Mutating a minibinder against a WYL domain-containing protein

The starting design was a 63-residue, three-helix minibinder that laid its second helix across a WYL domain-containing protein from Gammaproteobacteria. All structures and binding outcomes here were computed, and none was measured.

Target sequence: MVRALRQQQRLEVDYLGVTNPSREGRVIVPTRFVKTAQRWHLRAWCEQSQGYRDFVLSRFRGEPDLLGRPLTPLPEDIAWHTHITLCIRPDPRLSPAQQAALAADYGMANGELLLPSRAALANYLLLDMHIHTKMLDGNPAAQQLILANIDEVKPWLFGG

Starting design: MDIFDLEDEELLEELEKEFISKYNDPEYAAIILRVFLRFQKKGSFDFIDKLLEFVEKNGIFNQ

Predicted starting complex, target first:
Amino acid sequence: MVRALRQQQRLEVDYLGVTNPSREGRVIVPTRFVKTAQRWHLRAWCEQSQGYRDFVLSRFRGEPDLLGRPLTPLPEDIAWHTHITLCIRPDPRLSPAQQAALAADYGMANGELLLPSRAALANYLLLDMHIHTKMLDGNPAAQQLILANIDEVKPWLFGG
Amino acid sequence: MDIFDLEDEELLEELEKEFISKYNDPEYAAIILRVFLRFQKKGSFDFIDKLLEFVEKNGIFNQ
């Protein structure tokens, strides 16, 4: 009966790195599944990094070694449990006609689109919309949309 | 009884019987990952697809 196996479990797994195909064992505690437009991820506490990370699910290799339950409760996943709102607008450098067209395409009320998100998932949503948060002065015709409340969202995008 | 002694079809059926929640419960993530890794190791890609469809259908992601 699967319910009797309901528990947080420390697993030693092999994970294949794309940049450096290292096969180091990692000790993780799985907590959540994350689906992005591109692929599935496993969100887990990583003992080596002492933090929650999203692992590309298909990059795990081999059988997991079961290491038992966590000896102490895991830290709260603050980014997962924090909800924020992404405020998205047409790039103001575009002509008024171009901005109006984008607003219509996205159904923007009062010239903006408000997207609720878990802080942990905000990066994926912005990536899916091609919104560049690191180079705000890029080509407006290529970017089209901006994150209007970047100061409020930024702590969750660059390590926090 | 170790549920992992079951064949792949029976293992997936047992998982499906118990996952009636529409919420991503962190205490189930380890067992789901272990089932995924077993299917991956065996090359049971049809069962991987069924498992991930079950996870998606029951809202065991992003919620």

On binder helix 2, Leu33, Phe36 and Leu37 covered a hydrophobic patch formed by target Leu42, Leu57, Phe60 and Pro64. Helix 1 lay against the target's N-terminus, while helix 3 and the tail met target Phe33, Lys35 and Trp40. Each round began from the best design so far, and mutations were carried forward only when they improved on it.

Round 1 changed binder Glu18 to Ala and Ala30 to Leu, which greatly decreased predicted affinity. Glu18, on helix 1, had formed a salt bridge with target Arg3, and Ala30, on helix 2, had rested on target Pro30. The variant could not be placed reliably, so lost charge pairing and crowding by leucine were only possible explanations.

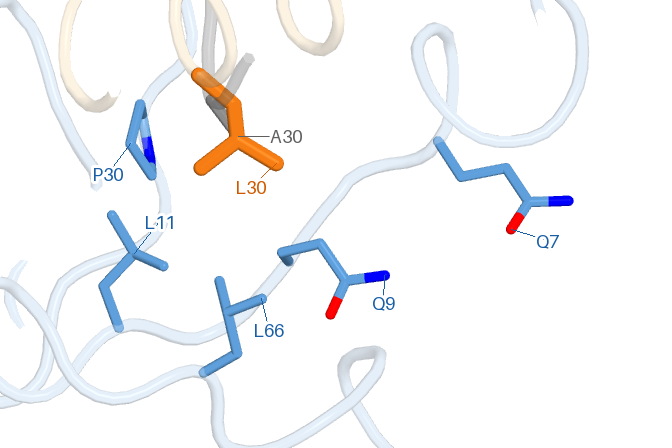
Binder Ala30 to Leu, with the old side chain gray, the new one orange, and target residues including Gln9, Leu11 and Pro30 blue. Here and below, any dashes link polar atoms that lie close in one sampled model; some don't hold up in repeat predictions, and the text doesn't count them.

In round 2, Glu18 to Asp with Asn24 to Gln was expected to lower affinity sharply. The shorter aspartate lost the salt bridge to target Arg3. Loop residue Asn24 had hydrogen-bonded with target Arg32 and the backbone of target Phe33, whereas glutamine lay against target Trp80. The binder also shifted and lost contacts with target Val2 and Arg6, suggesting that even conservative substitutions could unseat it.

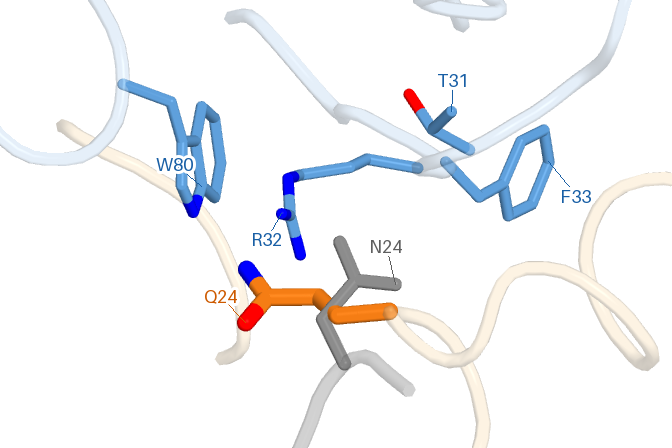
Binder Asn24 to Gln, with target Thr31, Arg32, Phe33 and Trp80.

Round 3 compared Glu27 to Pro plus Leu37 to Phe with the starting design, and the computed outcome was strongly negative for binding. Glu27 had paired with target Arg6 and made a backbone hydrogen bond to target Gln7, while Leu37 had touched target Phe60 and Pro64. No dependable pose emerged. Proline lacks both the charge and the backbone amide hydrogen, and phenylalanine may have been too bulky.

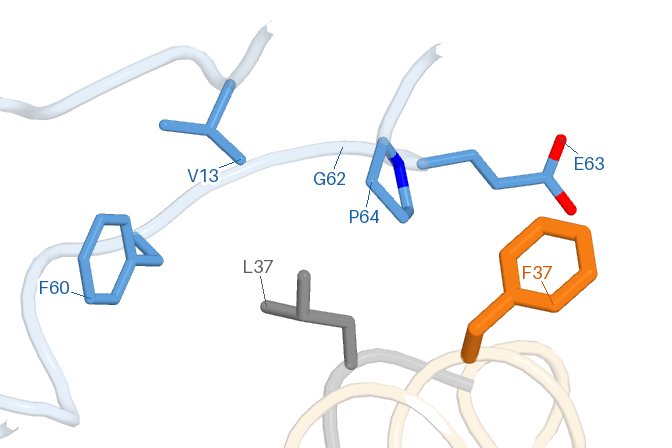
Binder Leu37 to Phe, overlaid on the earlier pose near target Val13, Phe60 and Pro64.

After Pro26 to Leu and Leu33 to Tyr in round 4, predicted affinity was greatly diminished. These helix 2 positions had met target Thr31 and the Leu42 and Phe60 patch, respectively. The new binding mode was uncertain, but burying tyrosine's hydroxyl among hydrophobic side chains would plausibly have been costly.

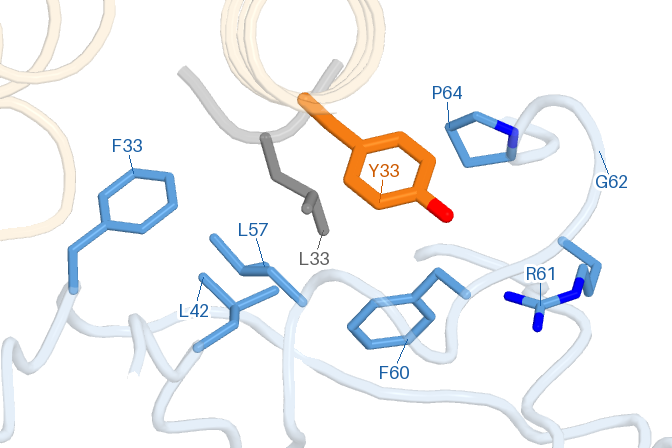
Binder Leu33 to Tyr, with target residues including Leu42, Leu57 and Phe60.

Round 5 tried Glu14 to Met and Asn24 to Met, and of the two designs, the starting one was the better predicted binder. Glu14, on helix 1, had only grazed the target, while Asn24 had hydrogen-bonded to target Arg32 and Phe33. Neither methionine found a lasting contact, so the loss of those loop bonds seemed the likelier cause.

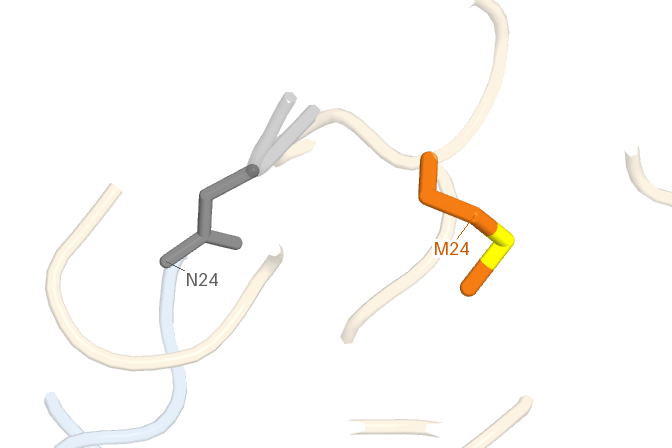
Binder Asn24 to Met, with the old binder overlaid on the new pose and no target residue close enough to draw.

Round 6 changed Pro26 to Val and Leu33 to Phe, which increased predicted affinity and gave a new best design so far. Valine kept proline's contact with target Thr31. Phenylalanine retained target Leu42 and Phe60 and also reached Leu11, Val13 and Leu57. The larger nonpolar ring probably filled this patch more completely, although neither mutation was tested alone. Both were carried forward.

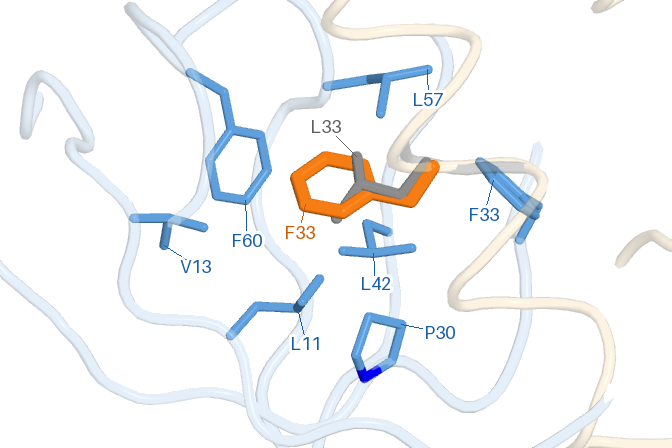
Binder Leu33 to Phe, among target Leu11, Val13, Leu42, Leu57 and Phe60.

In round 7, Phe33 to Val with Gln40 to Phe was expected to lower affinity severely. The variant had no trustworthy placement. Valine was probably too small for the patch the ring had covered, and phenylalanine could not replace the side-chain hydrogen bond from Gln40, on helix 2, to the backbone of target Phe60.

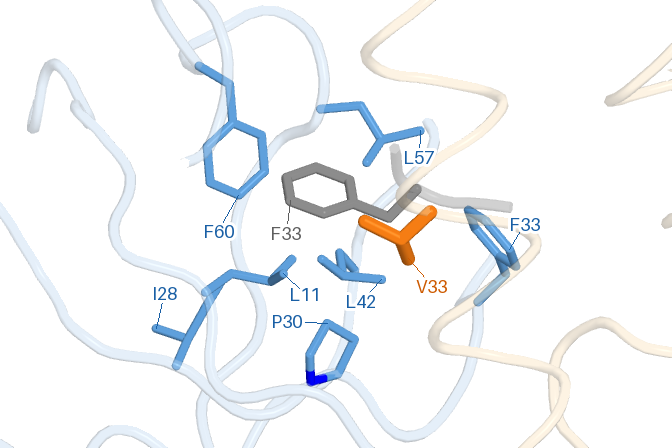
Binder Phe33 to Val, with target residues including Leu11, Leu42 and Phe60.

Round 8 tested Val26 to Gln plus Ile60 to Phe, and the computed outcome was essentially flat. Gln26 gained hydrogen bonds with target Gln8 and Thr31, but binder Asp25 lost its salt bridge to target Arg6, perhaps cancelling the benefit. Tail position 60 only brushed target Phe33 with either side chain. Neither mutation was kept.

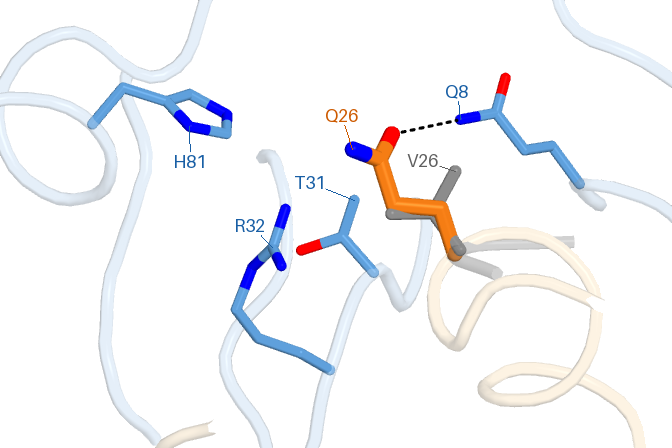
Binder Val26 to Gln, with target Gln8, Thr31, Arg32 and His81.

With Glu27 to Asp and Phe33 to His in round 9, predicted affinity fell far below that of the best design so far. No reliable pose was found. Histidine, though aromatic, is smaller and more polar than phenylalanine and probably suited the hydrophobic patch poorly. Aspartate may also have been too short to preserve the pairing with target Arg6.

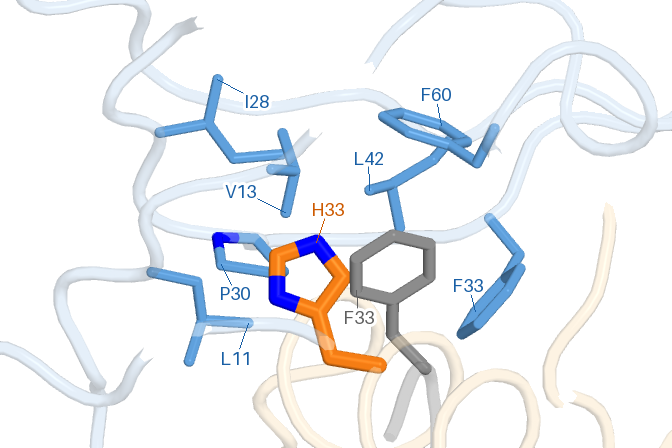
Binder Phe33 to His, overlaid on the earlier pose near target Leu11, Leu42 and Phe60.

Round 10 introduced Gln40 to Ala and Phe61 to Leu, and the best design so far remained much the better predicted binder. Alanine removed the amide that had bonded to the backbone of target Phe60, and leucine replaced a tail ring that had lain against target Lys35 and Trp40. Either loss could have mattered, and the variant's pose was too uncertain to say more.

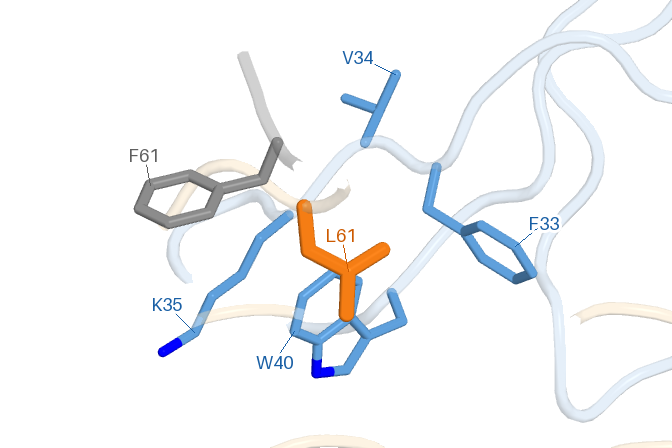
Binder Phe61 to Leu, overlaid on the earlier pose near target Phe33, Lys35 and Trp40.

Round 11 changed Tyr28 to Leu and Ala30 to His, both on helix 2, and increased predicted affinity. Where alanine had touched only target Pro30, histidine reached target Gln7, Gln8, Gln9 and Leu11 and hydrogen-bonded to the Gln9 backbone. Its polar ring appeared to suit this glutamine-rich loop. Binder positions 25, 27 and 28 lost contacts with target Arg6, while the two chains' Met1 residues gained a backbone hydrogen bond. Both mutations passed into the new best design so far.

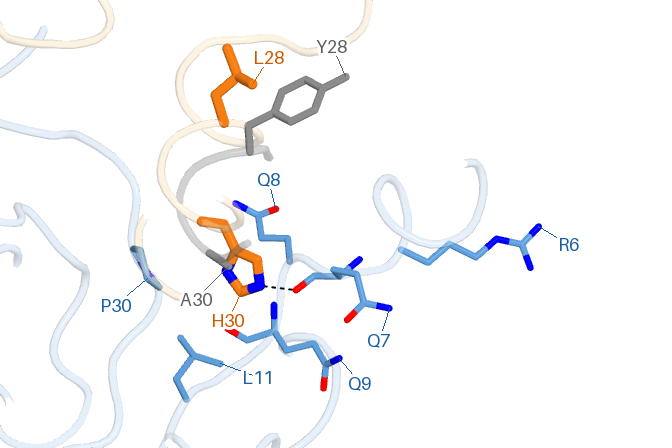
Binder Ala30 to His and Tyr28 to Leu, with target Arg6, Gln7, Gln8, Gln9, Leu11 and Pro30.

In round 12, Met1 to Gln with Tyr23 to Phe was expected to leave affinity about the same. Gln1 lost the backbone bond to target Met1, and loop position 23 moved from target Ala4 to Leu5 and Arg6. Binder Ile3 and Phe19 also picked up target Leu5. This looked like an even exchange of peripheral contacts, and the pair was dropped.

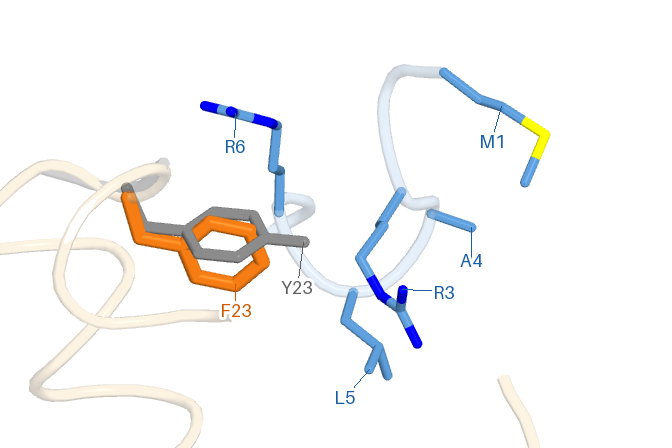
Binder Tyr23 to Phe, with target residues including Ala4, Leu5 and Arg6.

Round 13 tested Val55 to Ala plus Phe61 to Asp, and the computed outcome was negative for binding. Both positions, on helix 3 and the tail, kept target Trp40 but lost target Phe33, and binder Asn62 lost its backbone bond to that same phenylalanine. Hydrophobic bulk here probably helped hold the tail against the target strand.

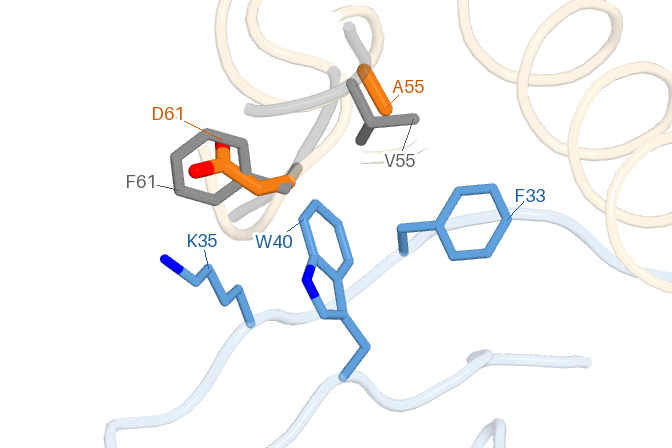
Binder Phe61 to Asp and Val55 to Ala, with target Phe33, Lys35 and Trp40.

After Asp25 to Ile and Glu56 to Gln in round 14, predicted affinity was sharply diminished. Asp25, at the start of helix 2, had by then only skimmed the target, whereas Glu56, on helix 3, had touched target Trp40 and formed a salt bridge with Lys35. Removing that charge was a plausible cause, but no convincing pose was available to check.

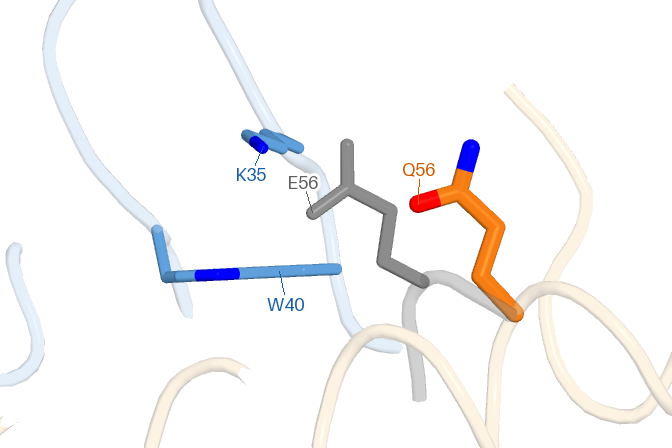
Binder Glu56 to Gln, with target Lys35 and Trp40.

Round 15 tried Phe33 to Ser and Asn62 to Glu, and the best design so far was the better predicted binder by a wide margin. The variant's position was unresolved. Small, polar serine presumably left the hydrophobic patch unfilled, and glutamate could not donate the side-chain hydrogen bond that tail residue Asn62 had made to the backbone of target Lys35.

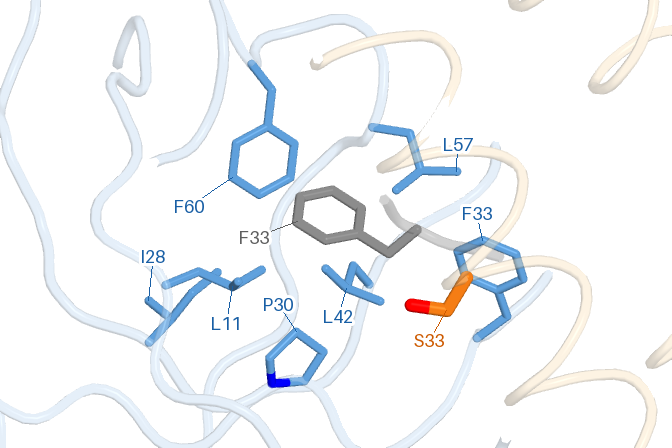
Binder Phe33 to Ser, with target residues including Ile28, Leu42, Leu57 and Phe60.

Round 16 changed Lys41 to Leu and Asn62 to Ser, which decreased predicted affinity. On helix 2, leucine traded a salt bridge with target Glu63 for contact with Gly62. Serine made backbone bonds with target Phe33 and Lys35 but touched Trp80 in place of Val34 and Leu121. Since the backbone pairing survived, lost charge or side-chain packing seemed the likelier cost.

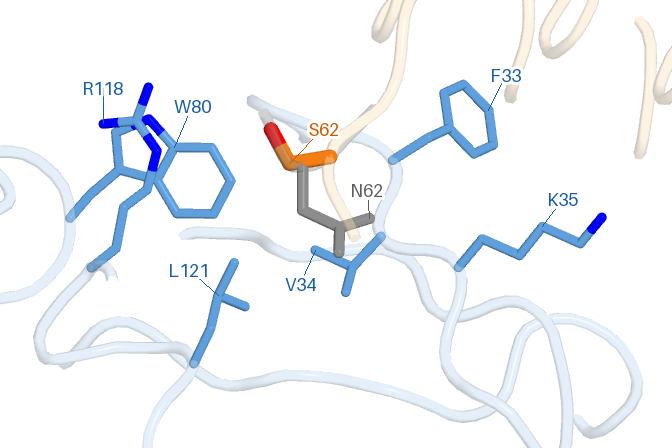
Binder Asn62 to Ser, with target residues including Phe33, Lys35, Trp80 and Leu121.

In round 17, His30 to Ala with Ile31 to Val was expected to lower affinity. Alanine gave up histidine's packing and hydrogen bond at the target's glutamine loop, and the neighbouring valine lost target Ala4. The bond between the Met1 backbones also disappeared. This supported a role for His30 without isolating it.

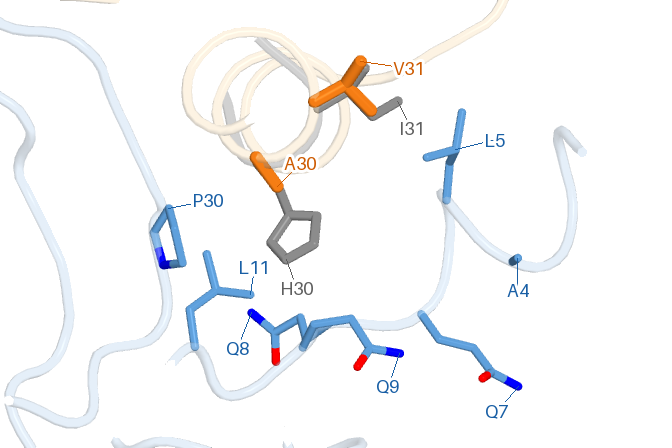
Binder His30 to Ala and Ile31 to Val, with target residues including Ala4, Leu5, Gln9 and Pro30.

Round 18 tested Val26 to Lys plus His30 to Ser, and the computed outcome was strongly negative for binding. Lysine touched target Gln8 and Thr31 but brought its positive charge close to Arg32. Serine scarcely reached target Gln9 and Pro30, suggesting that polarity without histidine's size was insufficient. The Met1 backbone bond was again lost.

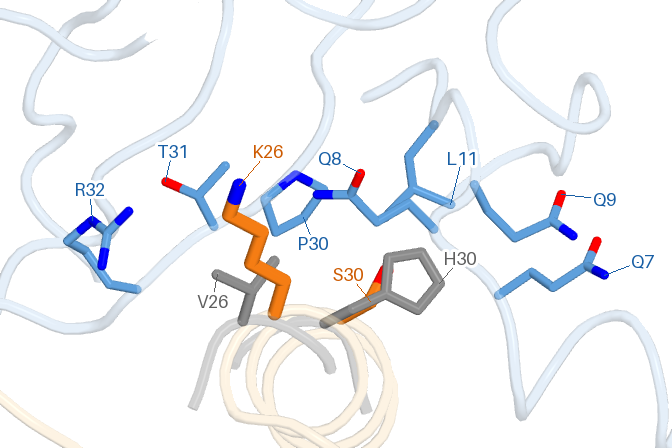
Binder His30 to Ser and Val26 to Lys, with target residues including Gln8, Gln9, Thr31 and Arg32.

With Glu18 to Ile and Val26 to Lys in round 19, predicted affinity was roughly retained, and neither mutation was kept. Glu18 had no stable target contact by then, and isoleucine only grazed target Ala4. Lys26 again sat near target Arg32. Its apparent tolerance here pointed to Ser30 as the larger problem in round 18, although new contacts with target Val2 and Arg6 may have masked a penalty.

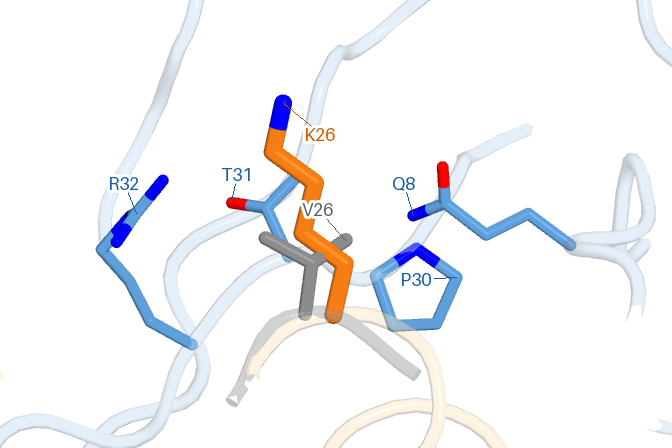
Binder Val26 to Lys, with target Gln8, Pro30, Thr31 and Arg32.

The best design overall came from round 11 and carried Pro26 to Val, Tyr28 to Leu, Ala30 to His and Leu33 to Phe. It was predicted to bind better than the starting design, and its interface was modelled with confidence.

Final design: MDIFDLEDEELLEELEKEFISKYNDVELAHIIFRVFLRFQKKGSFDFIDKLLEFVEKNGIFNQ

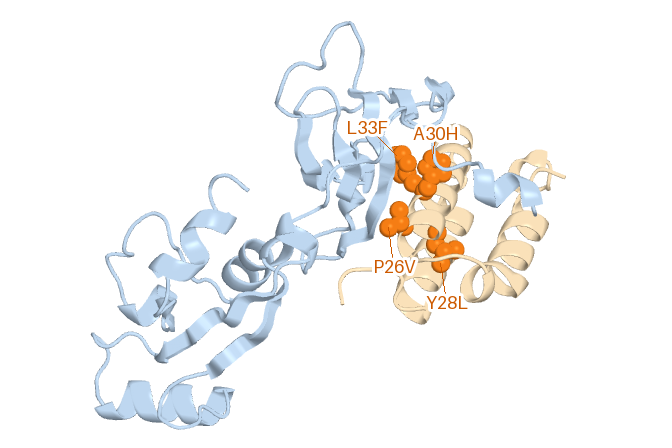
The final complex, with the target pale blue, the binder pale orange, and side chains that differed from the start as orange spheres.

Because mutations came in pairs, preferences at single positions remained inferences. The predictions favored an interface centered on binder helix 2, with phenylalanine at position 33 filling the patch around target Leu11, Leu42, Leu57 and Phe60. Leucine was workable there, but every variant with valine, serine, histidine or tyrosine fared far worse. At binder position 30 they favored histidine, able to reach and hydrogen-bond to the glutamine loop, over alanine, serine or leucine. Binder positions 1, 23, 26 and 60 appeared more forgiving.

Around that center, the predictions favored keeping binder Leu37, Val55 and Phe61 for hydrophobic packing, the amides of Gln40 and Asn62 for bonds to the target backbone, and Lys41 and Glu56 opposite target Glu63 and Lys35. They argued against shrinking those hydrophobic side chains, placing polar groups in the central patch, or removing the hydrogen bonds and charge pairs that flanked it.